# Binder variants against a bacterial GFA family protein

Target sequence: MSETTPLKGSCHCGATTFEVTSPPKEVTRCNCTFCTKRGPLWAYYDPEQVKFTRREQVGTYDRNAPVAHHHCQTCGCGTWTDTPVWENNAPVPGKFKVGINSRLFDDFNLDAVRVVFLDGRNLW

Starting binder sequence: GLREAFRRMSARERERFARAVLRRLRRKGRADTEPARRLARFIRSEAGHSEEEFAALLRELGLTPYQMWFILLIFERYSGEPLDREQWARLLQ

This is the structural model for those sequences.
Amino acid sequence: MSETTPLKGSCHCGATTFEVTSPPKEVTRCNCTFCTKRGPLWAYYDPEQVKFTRREQVGTYDRNAPVAHHHCQTCGCGTWTDTPVWENNAPVPGKFKVGINSRLFDDFNLDAVRVVFLDGRNLW
Amino acid sequence: GLREAFRRMSARERERFARAVLRRLRRKGRADTEPARRLARFIRSEAGHSEEEFAALLRELGLTPYQMWFILLIFERYSGEPLDREQWARLLQ
């Protein structure tokens, strides 16, 4: 039984738009050197929970990090990641999550959502 | 496999990968060490890319398992070749 309320989001200029099956119950703040500089609040989803309705001018930073970090080349917003699923300190082959930068959700009270800290600086 | 993946990489691509690894090690305070220099030389070489040697070099860096895996996942992105996860879990023990 699923009581889902779809939630839409976009980068500032609208070149990237997406919909997720339900709002996040928590968002993750990571302190790794990349996330510290970009400032995302990650909402993680299985790939089938995310539908991209528009993806224009997408930039990707993935050569110096194991996670593919996407951004809008037009307005600069950090948008989403493709990140491995981890078990027993190793990535699980072929299993990925989509990390949505929850700052991009439309009509979502980000100030009210639980923030979970991830010590990425020391973890990786 | 790893040997074939390195053989497909140009000298320029191997250099870019080596620099990416050294940048990551610098953030950990480990770039100016003999193991890091040996790893960089291994990556830059035109041949001799054995899986056993790569694993041994990674283990000498003073990194956690996650950190070693991050270097391997960066390699996958530079080489375009997925690594055998079970093999590498054994190699990194």
């Amino acid at each position: 039984m699923s009581e889902t309320t779809p939630l839409k989001g976009s980068c500032h200029c609208g070149a990237t738009t997406f919909e997720v099956t339900s709002p996040p119950k928590e968002v993750t703040r990571c302190n790794c050197t990349f996330c510290t500089k970009r400032g995302p609040l990650w909402a993680y989803y299985d790939p089938e929970q995310v539908k991209f309705t528009r993806r224009e001018q997408v930039g990707t930073y993935d050569r110096n990090a194991p996670v593919a970090h996407h951004h809008c080349q037009t307005c600069g917003c950090g948008t989403w990641t493709d990140t491995p699923v981890w078990e027993n300190n190793a990535p699980v082959p072929g299993k990925f999550k989509v990390g949505i930068n929850s700052r991009l959700f439309d009509d979502f009270n980000l100030d009210a959502v639980r923030v979970v800290f991830l010590d990425g600086r020391n973890l990786w | 496999g790893l040997r074939e993946a390195f053989r497909r990489m140009s000298a320029r691509e191997r250099e870019r990968f080596a620099r990416a690894v050294l940048r990551r090690l610098r953030r950990k305070g480990r770039a100016d060490t003999e193991p890091a220099r040996r790893l960089a030389r291994f990556i830059r070489s035109e041949a001799g890319h054995s899986e056993e040697e790569f694993a041994a070099l990674l283990r000498e860096l003073g990194l956690t398992p996650y950190q070693m895996w991050f270097i391997l996942l960066i390699f996958e992105r530079y080489s375009g070749e997925p690594l055998d996860r079970e093999q590498w879990a054994r190699l990194l023990q």

Every binding outcome here, like every structure, comes from computational prediction rather than measurement.

## Arg27Leu + Lys28Gly

Arg27Leu + Lys28Gly is predicted to be binding-neutral. Leu27 lies against target Thr33 as the arginine did, while Gly28 gives up the lysine's hydrogen bonds to the backbone of target Arg121 and Trp124. New hydrogen bonds from binder Thr64 and Tyr78 may compensate. The starting binder remains the template, the best design so far, on which each variant is built.

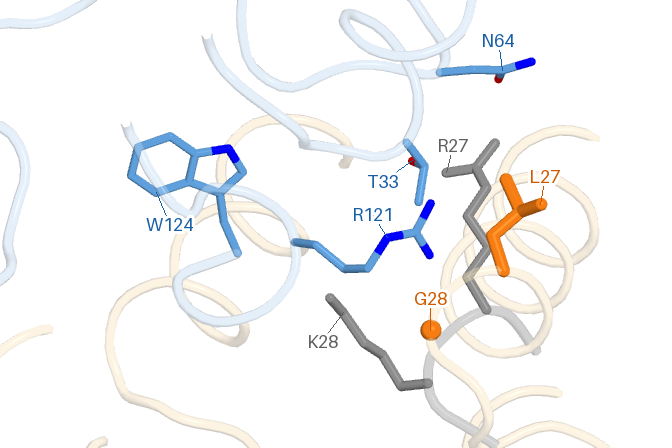
Arg27Leu + Lys28Gly near target Thr33, Asn64, Arg121 and Trp124, with old side chains gray, new ones orange and target residues blue. These views use one predicted model apiece and draw its polar contacts as dashes; a bond that most other predictions lack is treated as absent in the text.

## Arg27Glu

If Arg27Glu is introduced, binding is expected to stay about the same. The glutamate keeps the contact with target Thr33 and adds a hydrogen bond to it, so charge here seems to matter little. The template is unchanged.

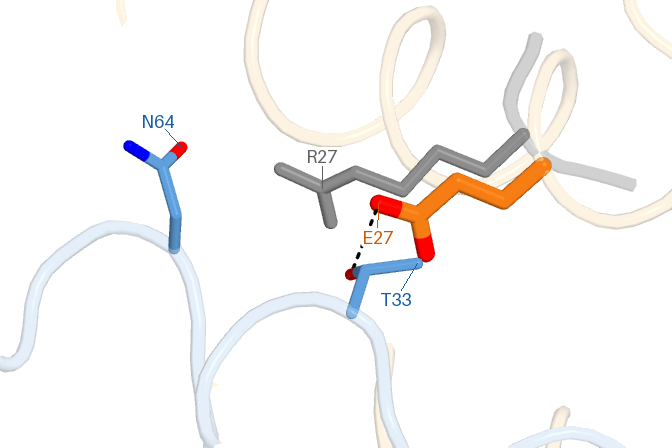
Arg27Glu beside target Thr33 and Asn64.

## Trp69Val + Leu73Phe

Carrying Trp69Val + Leu73Phe, the binder is impaired in predicted binding relative to the template. In helix 5, Val69 retains target Trp86 and Pro91 but loses Ala90, and Phe73 trades target Trp86 for Pro84. Binder Arg77 also loses two hydrogen bonds. The reshaped nonpolar face may fit less well, though neither swap is tested alone.

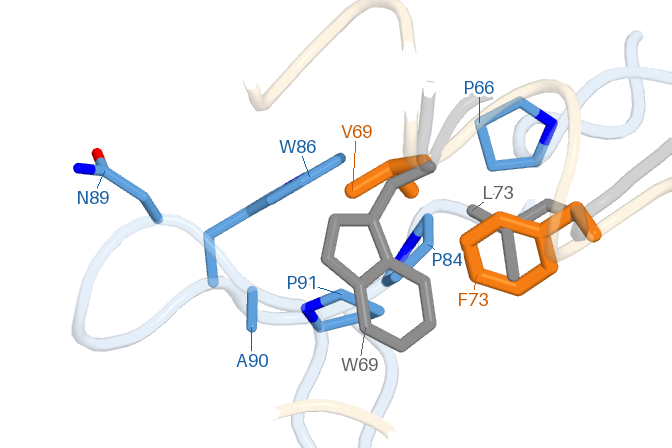
Trp69Val + Leu73Phe among target Pro66, Pro84, Trp86, Ala90 and Pro91.

## Tyr66Met + Tyr78His

With Tyr66Met + Tyr78His, the binder is predicted to hold the target more tightly. Flexible Met66 keeps the tyrosine's contacts with target Trp86, Asn89 and Leu123 and adds Trp124. His78 preserves the hydrogen bond to the backbone of target Arg63 and makes another to that residue. Either swap could supply the gain, and both enter the template.

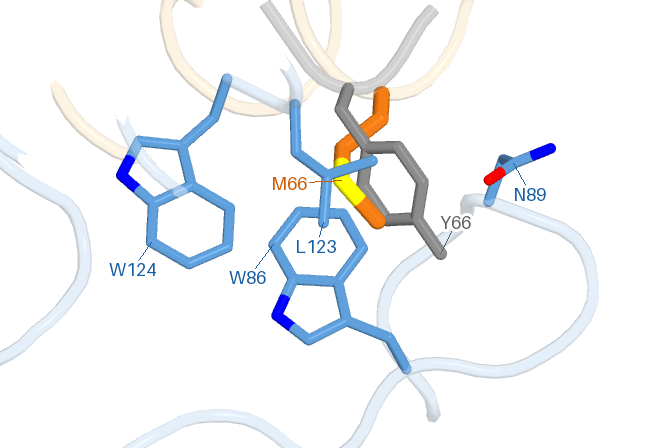
Tyr66Met with target Trp86, Asn89, Leu123 and Trp124.

## Arg27Ser

Introduced into the template, Arg27Ser produces no net change in computed binding and is not kept. The short serine only grazes target Thr33, while binder Lys28 regains a backbone partner in target Arg121. The arginine's packing appears dispensable.

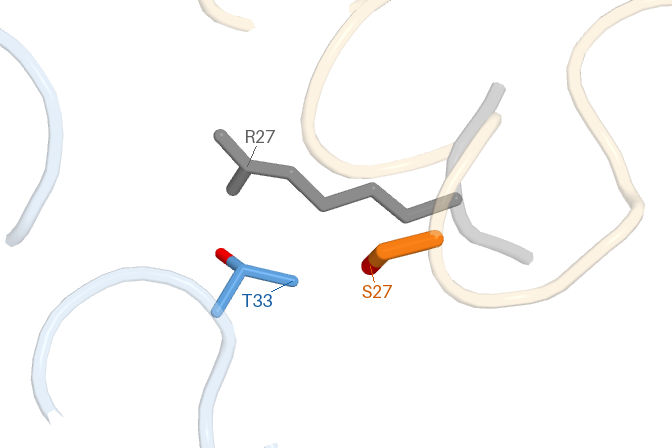
Arg27Ser next to target Thr33.

## Ala20Val

Under the Ala20Val variant, the modelled interaction is favoured. The alanine in helix 2 scarcely reaches target Arg63 and Asn64, whereas valine rests against that asparagine. Its two extra methyl groups probably fill a small gap, and Val20 joins the template.

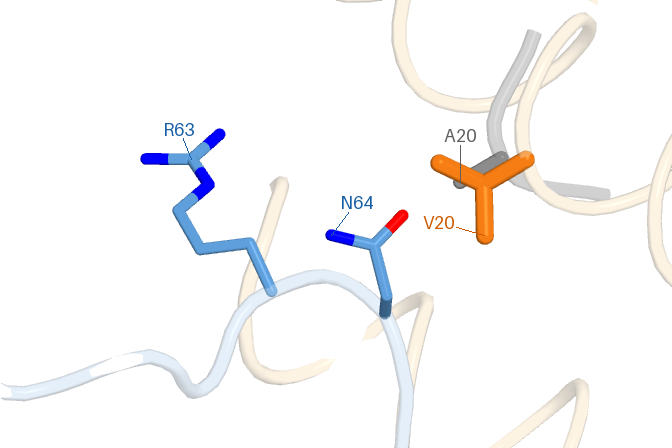
Ala20Val beside target Arg63 and Asn64.

## Pro65Arg + Arg77Gly

Pro65Arg + Arg77Gly is a large loss for predicted binding. Arg65 engages target Asn88 and Asn89, where proline made little contact. Gly77, however, forfeits a salt bridge with target Asp62 and hydrogen bonds to the backbone of target Asp62 and Pro66. Losing this polar anchor is the likelier cause, although the swaps are not separated.

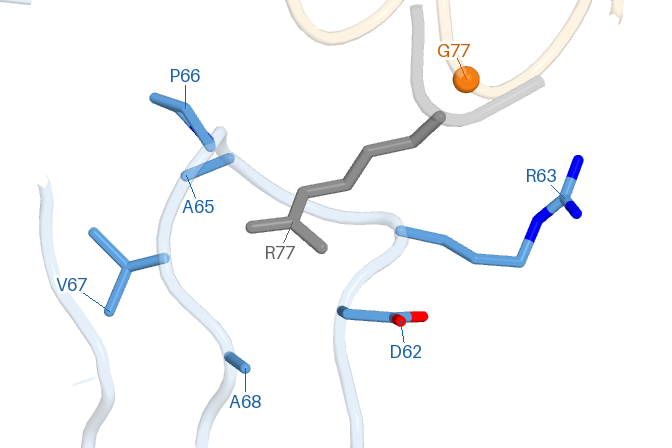
Arg77Gly with target Asp62, Arg63, Ala65 and Pro66.

## Arg24Met + Met66Lys

If Arg24Met + Met66Lys is introduced, binding is expected to weaken sharply. Met24 cannot make the arginine's hydrogen bond to the backbone of target Asn64. Lys66 touches target Trp86, as methionine did, plus target Leu123 and Trp124. Placing a charge among these nonpolar side chains may be costly, but either swap could contribute.

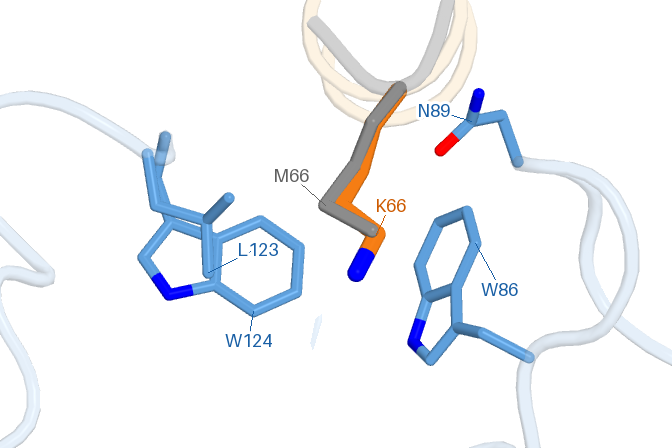
Met66Lys among target Trp86, Asn89, Leu123 and Trp124.

## Lys28Arg + Ile74Leu

Carrying Lys28Arg + Ile74Leu, the binder falls below the template in predicted binding. Arg28 keeps the hydrogen bond to target Trp124 and also leans on it, while Leu74 adds target Pro66 to Asn64 and Ala65. These added contacts do not explain the decline.

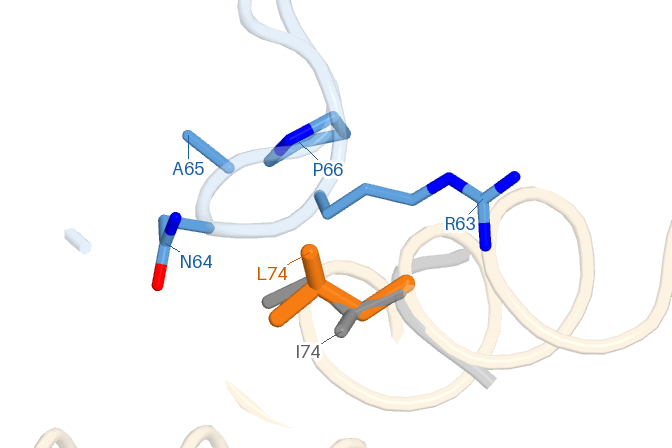
Ile74Leu against target Arg63, Asn64, Ala65 and Pro66.

## Phe70Trp

With Phe70Trp, the binder is modelled to bind much as the template does. The larger ring keeps target Pro66, Trp86 and Trp124 and adds Ala65 and Val67, while binder Arg24 loses its hydrogen bond. The site seems to accept either aromatic residue, and Phe70 stays.

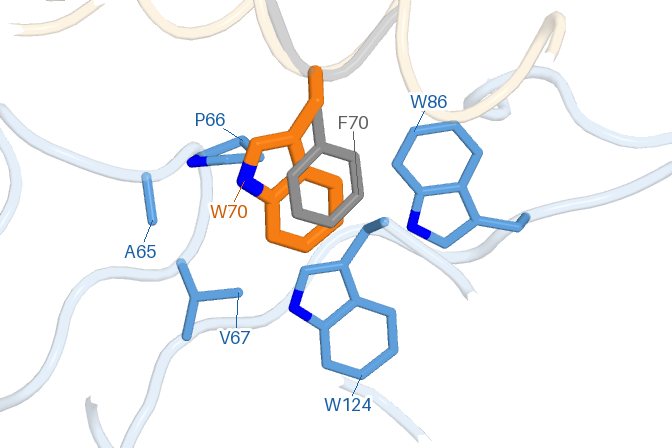
Phe70Trp among target Ala65, Pro66, Val67, Trp86 and Trp124.

## Arg24Glu + Trp69Tyr

Introduced into the template, Arg24Glu + Trp69Tyr produces a large loss in predicted binding. In the template, Arg24 bonds to the backbone of target Asn64, and Trp69 covers target Trp86, Ala90 and Pro91. The variant cannot be placed reliably on the target, so the reversed charge and the smaller ring are only possible causes.

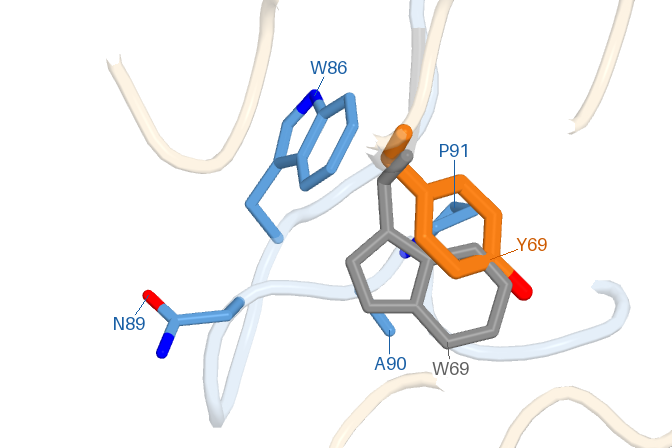
Trp69Tyr with target Trp86, Asn89, Ala90 and Pro91.

## Leu73Ala

Under the Leu73Ala variant, the computed interaction is essentially unaffected. Alanine keeps target Pro66 but no longer reaches Trp86 or Pro91. New packing by binder Pro65 and Met66 may offset this. The template retains Leu73.

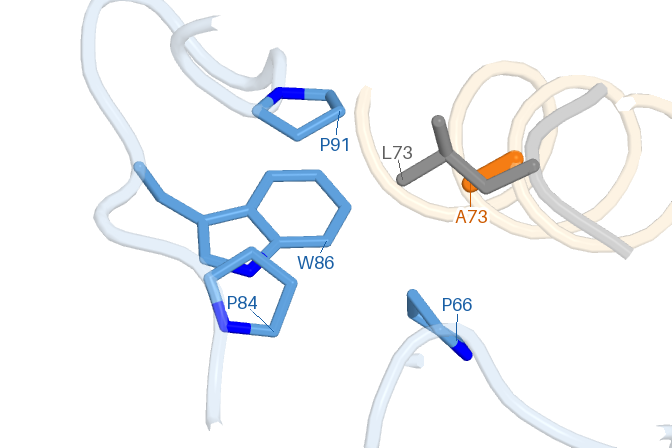
Leu73Ala near target Pro66, Pro84, Trp86 and Pro91.

## Phe70Met + Leu73Ile

Phe70Met + Leu73Ile is a major loss for modelled binding. Met70 touches the same residues as phenylalanine, Ile73 loses target Pro91, and binder Arg24 loses its hydrogen bond. Both losses were tolerated in earlier variants, so the contacts explain little. The missing aromatic ring or the branching of isoleucine may spoil the fit.

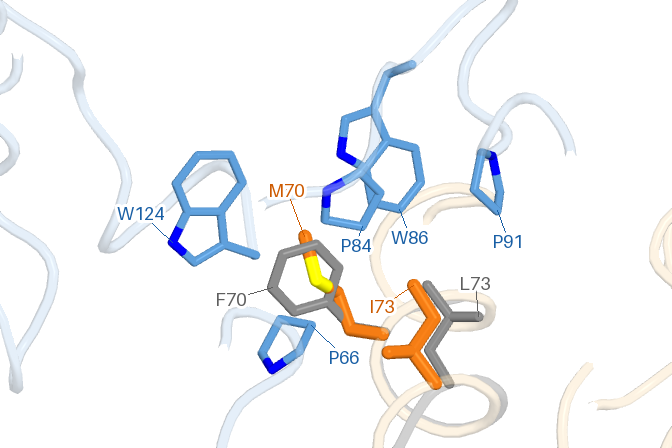
Phe70Met + Leu73Ile among target Pro66, Pro84, Trp86, Pro91 and Trp124.

## Arg27Glu + Ile74Val

If Arg27Glu + Ile74Val is introduced, binding is predicted to improve. Glu27 adds a hydrogen bond to target Thr33, and the smaller Val74 keeps target Ala65 while releasing Asn64. Binder Met66 also packs more widely. Arg27Glu alone was neutral on an earlier template, which hints that the valine matters but does not establish it. Both swaps are carried forward.

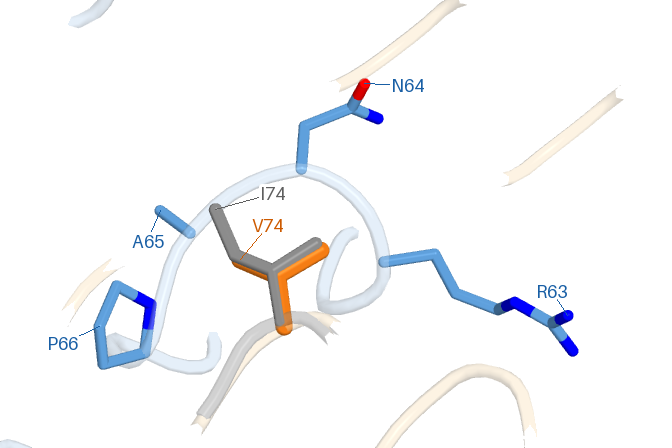
Ile74Val against target Arg63, Asn64, Ala65 and Pro66.

## Arg24Glu

Carrying Arg24Glu, the binder is weaker than the template in predicted binding. Arg24 only brushes target Trp124 here, and Glu24 only brushes target Asn64. Elsewhere, binder Lys28 loses its bond to target Arg121, and binder Phe70 leaves target Asn64. The cost may therefore be indirect or electrostatic.

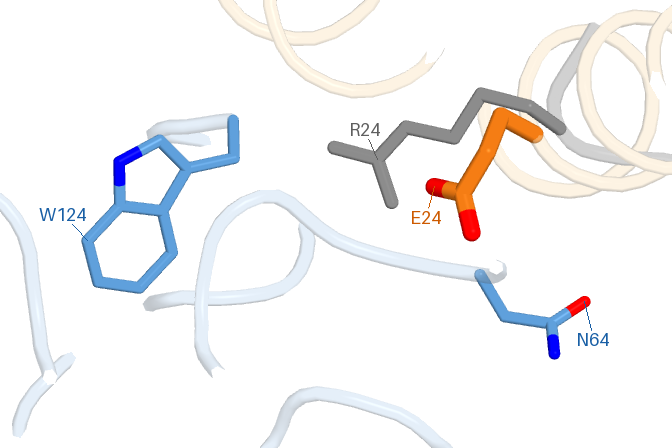
Arg24Glu near target Asn64 and Trp124.

## Glu27Ile + Leu73Asn

With Glu27Ile + Leu73Asn, the binder is expected to bind far more loosely, and no dependable complex emerges. Isoleucine cannot form the glutamate's hydrogen bond to target Thr33, and asparagine puts a polar amide where leucine met target Pro66, Trp86 and Pro91. Given the earlier tolerance at position 27, Asn73 is the more plausible cause.

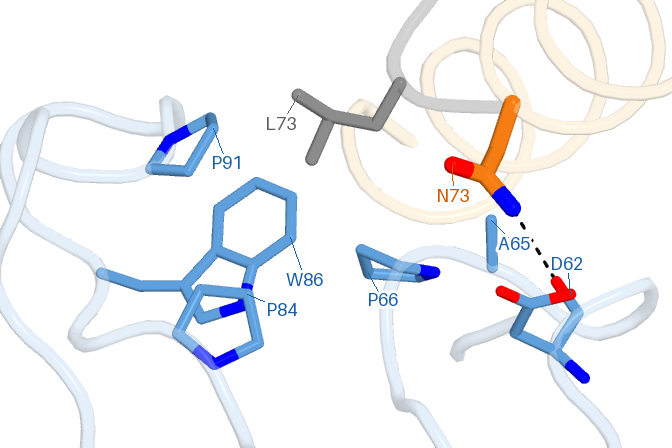
Leu73Asn with target Pro66, Pro84, Trp86 and Pro91.

## Gln67Thr + Val74Ile

Introduced into the template, Gln67Thr + Val74Ile produces a steep loss in computed binding. In the template, Gln67 bonds to the backbone of target Asn122 and lies against target Trp124, while Val74 meets target Ala65. The variant's structure is too uncertain to assign contacts. Earlier templates accommodated Ile74, so threonine's shorter reach is a suspect, alone or in combination.

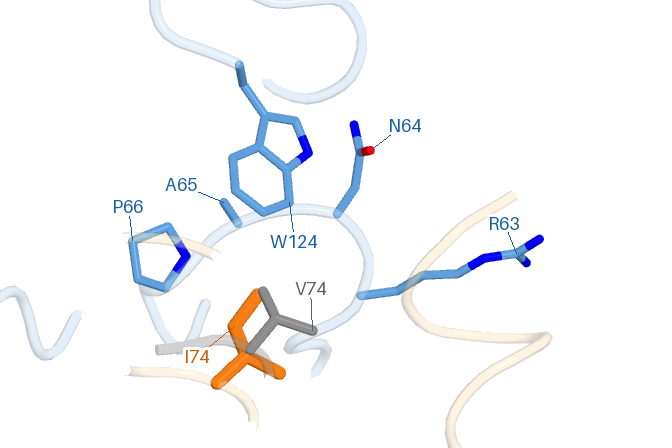
Val74Ile with target Arg63, Asn64, Ala65, Pro66 and Trp124.

## Gln67Glu + Leu73Phe

Under the Gln67Glu + Leu73Phe variant, the predicted interaction is disfavoured. Glu67 stays against target Trp124 but loses the bond to target Asn122, probably because a carboxylate has no hydrogen to donate. Phe73 adds target Pro84 to the leucine's contacts, while binder Trp69 loses target Ala90, possibly through crowding. Neither swap is kept.

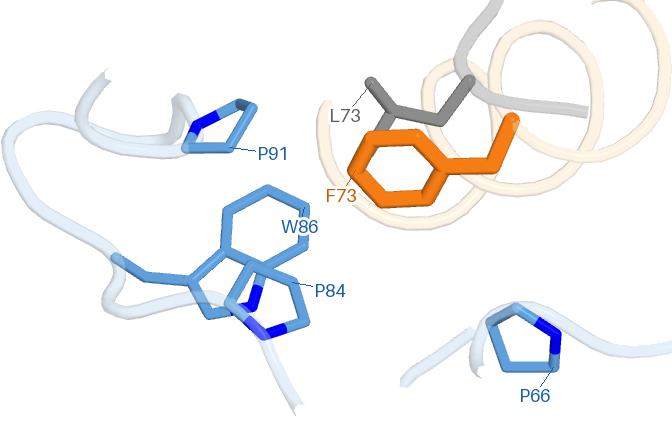
Leu73Phe among target Pro66, Pro84, Trp86 and Pro91.

## The resulting design

The best design overall carries Ala20Val + Arg27Glu + Tyr66Met + Ile74Val + Tyr78His and is predicted to bind far better than the starting binder, with a confidently modelled interface.

Final binder sequence: GLREAFRRMSARERERFARVVLRRLREKGRADTEPARRLARFIRSEAGHSEEEFAALLRELGLTPMQMWFILLVFERHSGEPLDREQWARLLQ

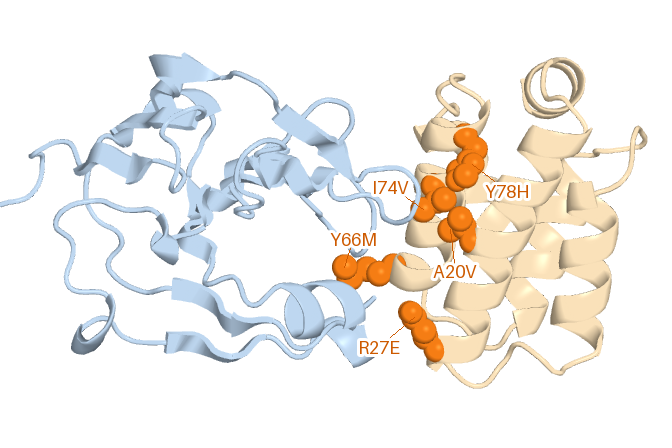
The whole final complex, with the target pale blue, the binder pale orange and side chains that differ from the start as orange spheres.

## What the target wants from a binder

The predictions favour a nonpolar face on binder helix 5, set against target Pro66, Trp86, Pro91, Leu123 and Trp124. It has methionine at 66, tryptophan at 69, an aromatic ring at 70, leucine or alanine at 73 and a compact valine at 74. Polar binder residues border this face: Gln67 bonds to target Asn122, Arg77 pairs with target Asp62, and His78 bonds to target Arg63. On helix 2, the models prefer valine to alanine at 20 and arginine to glutamate at 24, while position 27 accepts varied side chains.

The predictions argue against glutamate at binder position 24 and, less certainly because the evidence comes from paired swaps, against lysine at 66, threonine or glutamate at 67, smaller residues at 69, methionine at 70, phenylalanine, isoleucine or asparagine at 73, and removal of Arg77. Extra contacts alone do not ensure better predicted binding; shape and polarity suited to each site appear to matter more.